Designing a minibinder for a TRAM domain-containing protein from Bacteroidota

Target sequence: MGGGGSYSRYSRRIPDNNPEDNCDKLHFITDLQKIQQNITKYNVDDILEVKLDVVNNIYVEGNHGICGYITAMSATQLIRCLKKGKQFIATILSISNTSCRVEVTPL

Starting binder: SEAGLTPPERRNARFERRLERRGSGLVRRGKRGEFRREMIRIAREVLGDPEDFAAFLATAPFKAEVNFRNLLRKVRARDAAAAQ

Predicted starting complex, target first:
Amino acid sequence: MGGGGSYSRYSRRIPDNNPEDNCDKLHFITDLQKIQQNITKYNVDDILEVKLDVVNNIYVEGNHGICGYITAMSATQLIRCLKKGKQFIATILSISNTSCRVEVTPL
Amino acid sequence: SEAGLTPPERRNARFERRLERRGSGLVRRGKRGEFRREMIRIAREVLGDPEDFAAFLATAPFKAEVNFRNLLRKVRARDAAAAQ
Repeated sequence: MGGGGSYSRYSRRIPDNNPEDNCDKLHFITDLQKIQQNITKYNVDDILEVKLDVVNNIYVEGNHGICGYITAMSATQLIRCLKKGKQFIATILSISNTSCRVEVTPL
Repeated sequence: SEAGLTPPERRNARFERRLERRGSGLVRRGKRGEFRREMIRIAREVLGDPEDFAAFLATAPFKAEVNFRNLLRKVRARDAAAAQ
């Protein structure tokens, strides 16, 4: 979503068509949910894979297993982008035994 | 727990250790292609189940870039600390 969004400015004669997920511009910061015990094996600045399971839950995974899940407001757009094959990473901004804040960005 | 490390947890630990040992020079020199090939060799050594290895291969370029960036950051931190 670049520059704040929709084409509503074209309401007169130009129809709103081709709403596109701008997957190259999708980025956000979120706290992971359902933090897993292996979170203690990760550190700030670690880069993790953003993946989609068979029921469309977004999870974040590194070499030590799943760290947690993403349920942020941008999740619907992220799911569509992941289904198109766009690859995303989550970079750890802060971490404790029970919390993990990440920045989600395209690879 | 530590005493109850599962076989997957042990395999992941071996993968990470071998990748750090064999990949650090490659990431330091920016050799992404060589790094990916070495990572795949390590995955073959560690993953006994052919289905697990096939799943690894399916996303190998992505995994290589992620692991490359993570290891490069670690190498740079170690090099900076050693220079103090």

All structures here are computed rather than measured, so every effect on binding is a prediction.

Trial 1. The binder changes from E to M at position 16 and F to Y at position 35. The calculation strongly disfavors the pair. In the starting design, our first baseline, E16 in helix 1 only grazes target H64, and F35 in helix 2 makes no lasting target contact. The variant cannot be placed reliably on the target, which these sparse contacts do not explain.

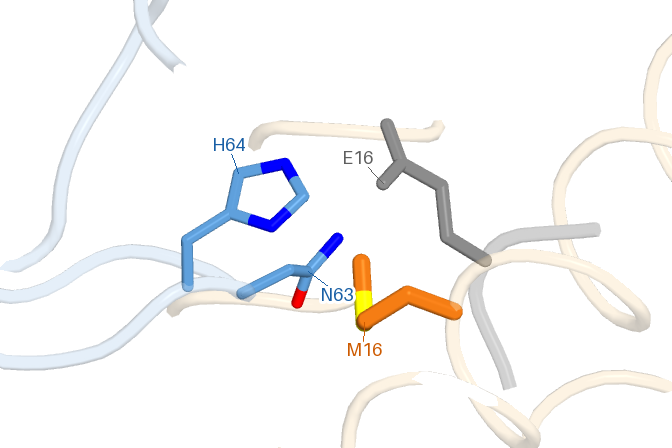
E to M at position 16 near target N63 and H64, overlaid on the baseline pose, with the old side chain gray, the new one orange and target residues blue. In every panel, a dashed line is a polar contact in that particular model; some don't hold up in repeat predictions, and the text doesn't count them.

Trial 2. The edits are F to A at position 15, E to L at 16, E to S at 65 and R to L at 73. This set is strongly disfavored, with no dependable binding arrangement. In the baseline, F15 rests against target N63, E65 against target L107, and R73 against target D45 while forming a salt bridge with D46. Smaller side chains and the lost positive charge could all contribute.

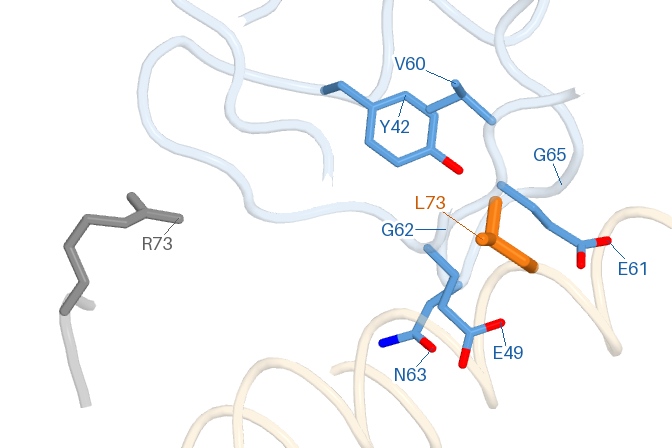
R to L at position 73, overlaid on the baseline pose, with target residues including Y42, E49 and N63.

Trial 3. R to L at position 18 comes with F to V at position 62. The calculation favors the pair, and it becomes the baseline. Position 18 has no stable target contact either way. In helix 3, V62 keeps the phenylalanine's contacts with target E49, Q87 and L107 but gives up I89. The binder shifts, so that its T59 touches and hydrogen-bonds to target E49 and its V66 reaches target L48. The smaller valine may let the helix settle differently, though neither edit is tested alone.

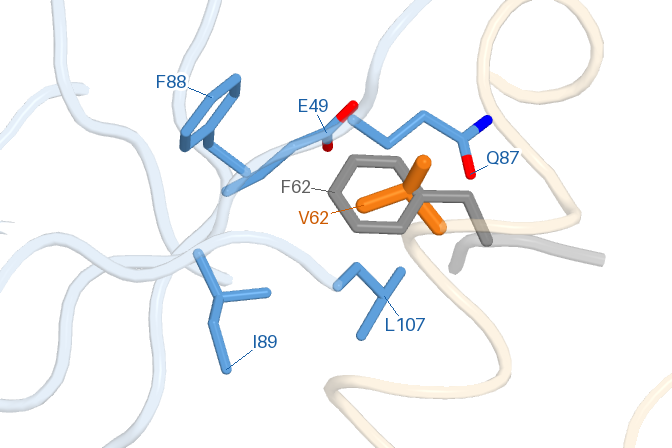
F to V at position 62, with target E49, Q87, F88, I89 and L107.

Trial 4. A single edit, T to Q at position 59, is strongly disfavored. T59 hydrogen-bonds to target E49, whereas Q59 finds no steady partner and the binder adopts a different pose. Glutamine can also donate a hydrogen bond, so the shorter reach of threonine may be what suits this site.

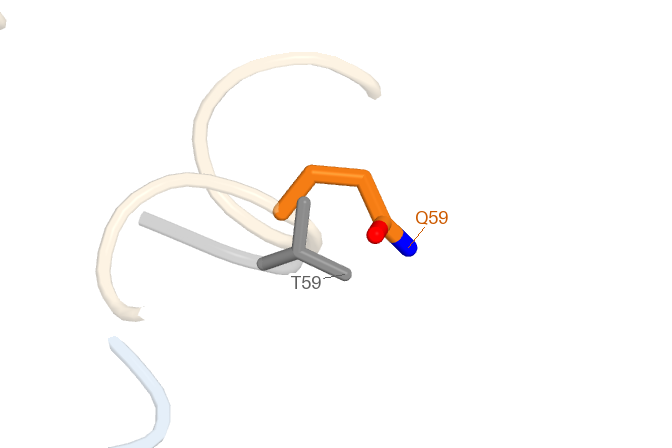
T to Q at position 59, with the old binder overlaid on the new pose and no target residue close enough to draw.

Trial 5. Changing K to S at position 31 is heavily disfavored by the calculation. K31 lies in a binder loop with no persistent target contact, yet the variant has no reliable placement. The contacts offer no explanation.

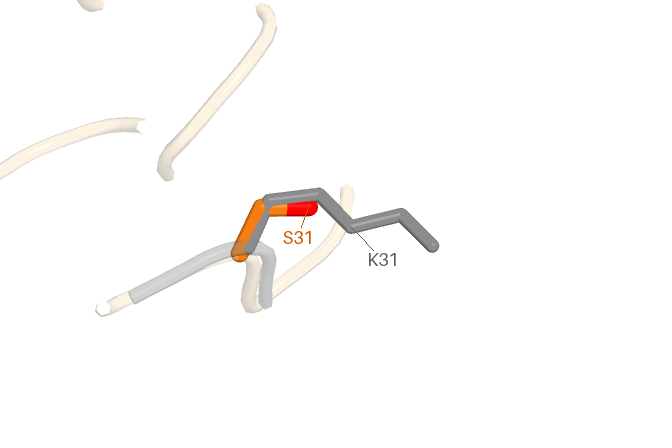
K to S at position 31, overlaid on the baseline pose, with no target residue in range.

Trial 6. Helix 3 takes K to E at position 63, V to L at 66, N to T at 67 and N to M at 70. The result is strongly disfavored, and its placement is uncertain. In the baseline, binder K63 forms a salt bridge with target E49, although it also lies near the like-charged K51. V66 sits against target I47 and L48, N67 hydrogen-bonds to target N63, and N70 to the backbone of target I47. Glutamate could repel E49 and methionine cannot replace that backbone bond, but the effects are inseparable here.

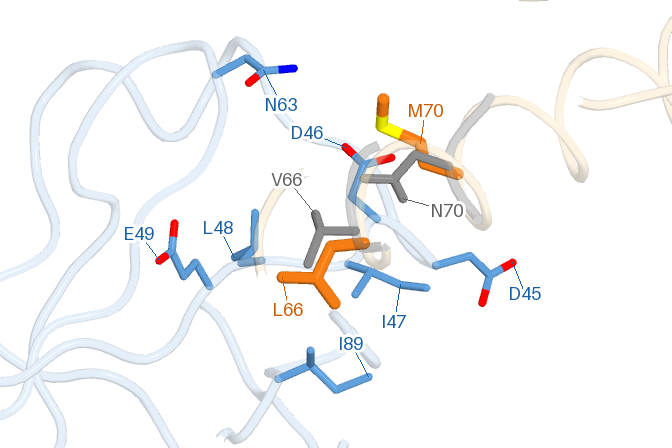
N to M at position 70 and V to L at 66, overlaid on the baseline pose near target I47, L48 and E49.

Trial 7. The edit is R to K at position 73, which the calculation strongly disfavors. R73 lies against target D45 and pairs with D46, while the lysine variant has no trustworthy pose. Since the charge is preserved, arginine's longer reach and broad hydrogen-bonding group probably matter.

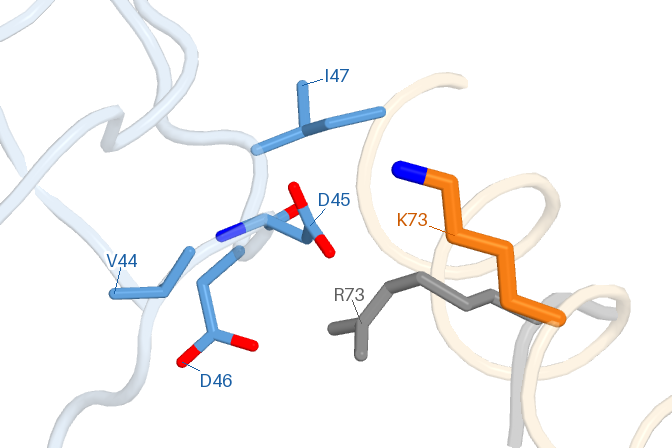
R to K at position 73, overlaid on the baseline pose beside target V44, D45, D46 and I47.

Trial 8. E to M at position 16, now on its own, is strongly favored and becomes the baseline. Since trial 3, E16 has touched target N63 and H64 and hydrogen-bonded to N63. M16 touches both without that bond. The pose shifts, and binder T59 loses its close packing with target E49 but keeps the hydrogen bond. An uncharged side chain may be easier to shield from water here. Trial 1 also changed position 35 and used an earlier baseline, so either difference could account for the contrast.

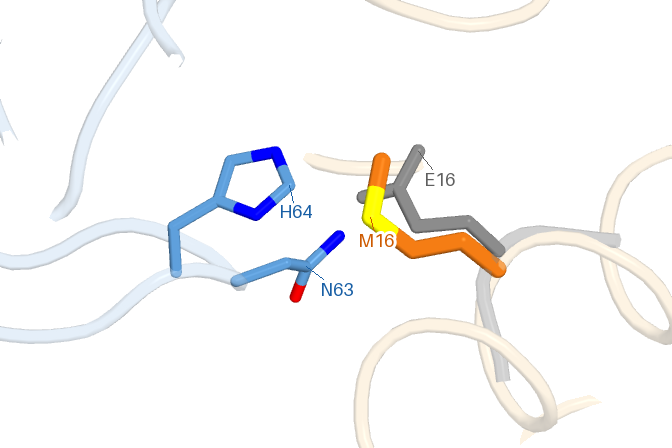
E to M at position 16, with target N63 and H64.

Trial 9. K to S at position 31 is tried on the new baseline and is again strongly disfavored. Neither residue holds a target contact, but binder F15 loses touch with target N63. An indirect effect through the binder's shape is possible, though the contacts do not establish it.

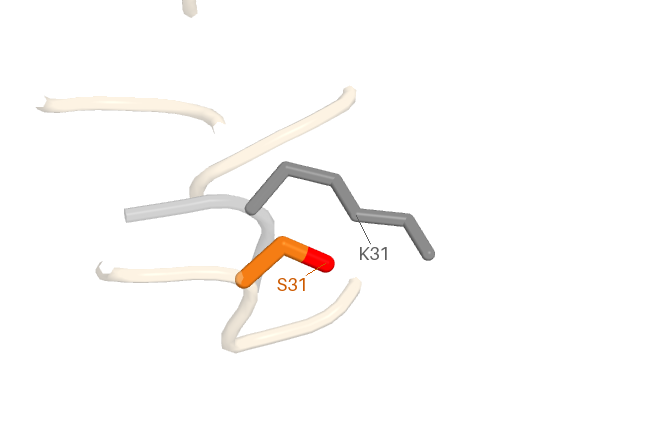
K to S at position 31, with no target residue near enough to show.

Trial 10. T to E at position 59 is combined with V to W at position 66. The calculation strongly disfavors this variant. The binder takes another pose, losing the hydrogen bond from position 59 to target E49 and the contacts of position 66 with target I47 and L48. Plausibly, glutamate repels E49, tryptophan is too bulky for valine's place, or both.

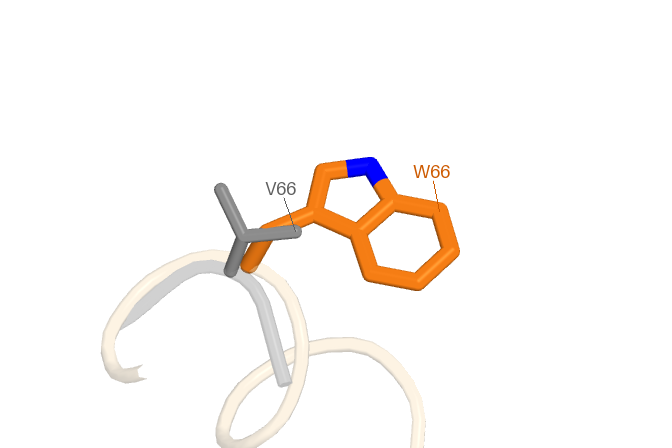
V to W at position 66, with the old binder overlaid on the new pose and no target residue in range.

Trial 11. G to A at position 33 is disfavored, though less severely than the preceding edits. Neither residue at this helix 2 position steadily touches the target, so the contacts leave the cost of the added methyl group unexplained.

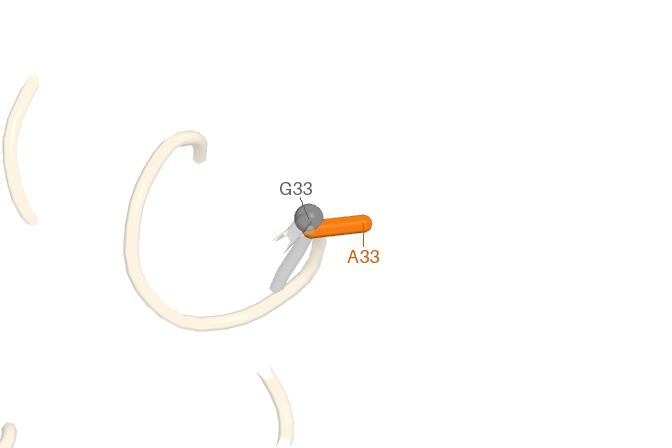
G to A at position 33, with no target residue close enough to draw.

Trial 12. Helix 1 takes F to H at position 15 and M to T at position 16. Together they are strongly disfavored, and no reliable pose emerges. In the baseline, both residues lie against target N63, and M16 also meets H64. The smaller, more polar replacements may cover this loop less well, although that need not hold for every polar residue.

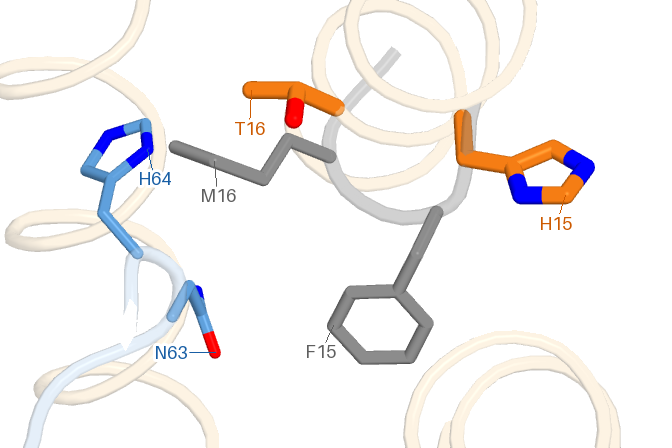
M to T at position 16 and F to H at 15, overlaid on the baseline pose near target N63 and H64.

Trial 13. The edits are E to S at position 9, M to K at 16, V to F at 66 and N to Q at 67. The calculation strongly disfavors them and cannot settle on a placement. Serine cannot keep the baseline's salt bridge from E9 to target K41, and lysine returns a charge to the spot beside target N63 and H64. Phenylalanine may crowd target I47 and L48, while glutamine may overreach the hydrogen bond to N63. Any of these could matter.

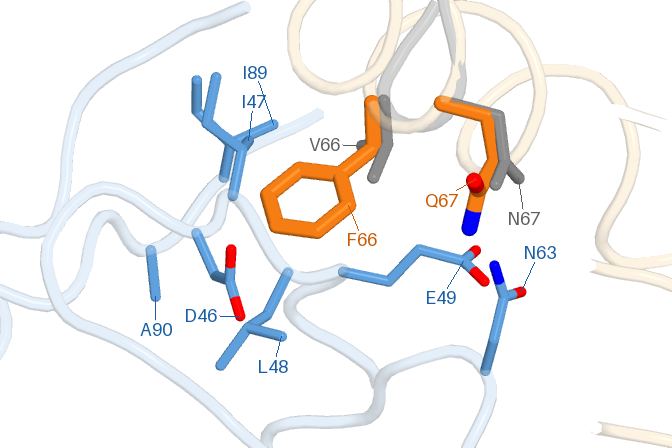
V to F at position 66 and N to Q at 67, overlaid on the baseline pose near target I47, L48 and N63.

Trial 14. Here we have T to D at position 59, V to N at 62, N to I at 70 and R to M at 73. The combination is heavily disfavored, with no dependable pose. Aspartate would face the negative target E49, and asparagine puts a polar group where valine meets target L107. Isoleucine and methionine cannot reproduce the bonds from N70 to the target I47 backbone, or from R73 to target D46 and the D45 backbone. Lost polar pairing is a likely contributor.

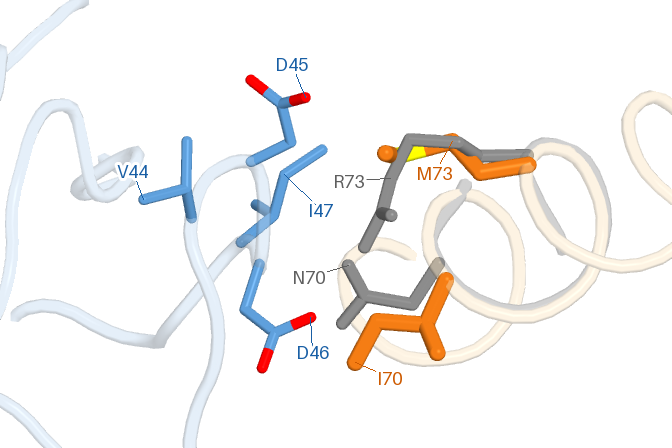
R to M at position 73 and N to I at 70, overlaid on the baseline pose beside target V44, D45, D46 and I47.

Trial 15. This trial makes V to F at position 62, N to Y at 67, R to E at 69 and R to A at 73. It is strongly disfavored, and the binder's placement is unresolved. Rings replace the compact residues facing target E49 and N63, the arginine against target I47 becomes an acid, and the salt bridge to target D46 is no longer possible. Crowding and a more negative helix beside an acidic strand are both reasonable suspects.

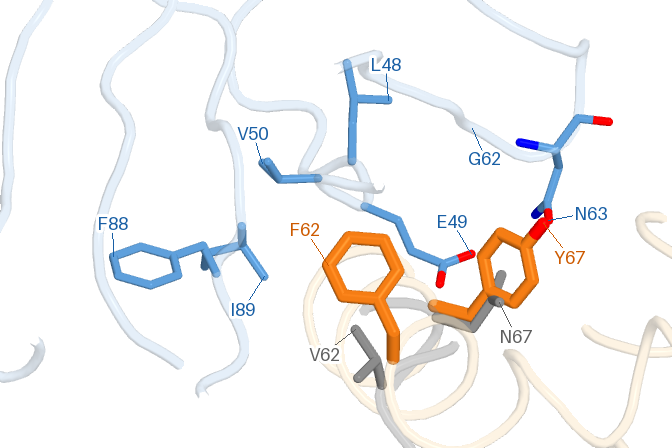
V to F at position 62 and N to Y at 67, overlaid on the baseline pose near target E49, N63 and I89.

Trial 16. The edits are M to N at position 16, G to A at 33, L to F at 47 and P to G at 61. The calculation favors the set, which becomes the baseline. N16 gives up target H64 but stays against N63, hydrogen-bonding to both its side chain and its backbone. The other edited positions have no lasting target contact before or after. Binder E9 loses its salt bridge to target K41, N12 its bond to the target N63 backbone, and F15 its contact with N63. The new amide bonds may compensate, but no edit can be credited alone, and A33 was disfavored by itself.

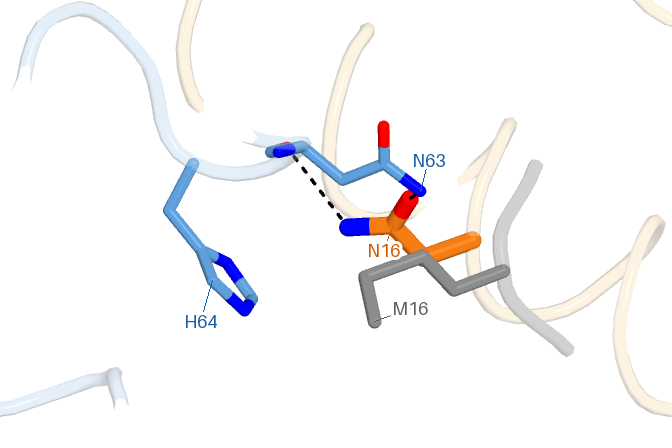
M to N at position 16, with target N63 and H64.

This last baseline is the best design overall. It is strongly favored over the start and has a confidently predicted interface, carrying N16, L18, A33, F47, G61 and V62.

Final binder: SEAGLTPPERRNARFNRLLERRGSGLVRRGKRAEFRREMIRIAREVFGDPEDFAAFLATAGVKAEVNFRNLLRKVRARDAAAAQ

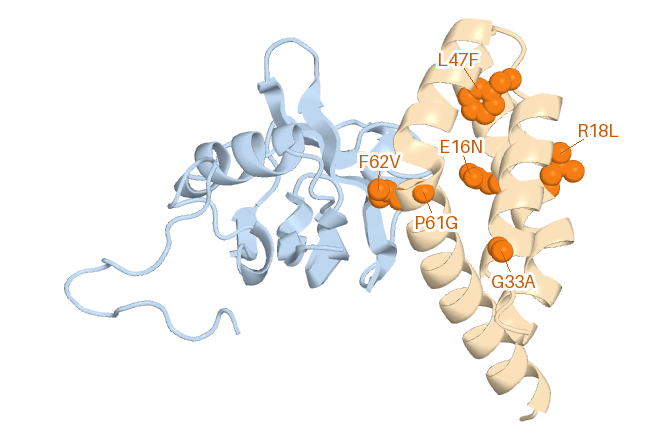
The final complex, with the target pale blue, the binder pale orange and side chains that differ from the start as orange spheres.

The predictions favor a binder that lays helix 3 along the target strand from D45 to E49. At one end, arginine at binder position 73 pairs with target D46 and bonds to the D45 backbone, and even lysine is a poor substitute. At the other, target E49 takes a short hydroxyl side chain at binder position 59 and a positive one at 63. Between them, compact valines suit position 62, against target E49, Q87 and L107, and position 66, against I47 and L48. Binder N70 bonds to the target I47 backbone, R69 covers that same residue, and E65 meets L107.

The target's N63 loop is served by binder N67 and an uncharged residue at position 16, either methionine for packing or, in the final combination, asparagine for hydrogen bonds. The predictions argue against acids facing target E49, large rings at binder position 66, and loss of the amides at 67 and 70, although these lessons come from grouped edits. They also favor keeping binder K31, even though it makes no steady contact with the target.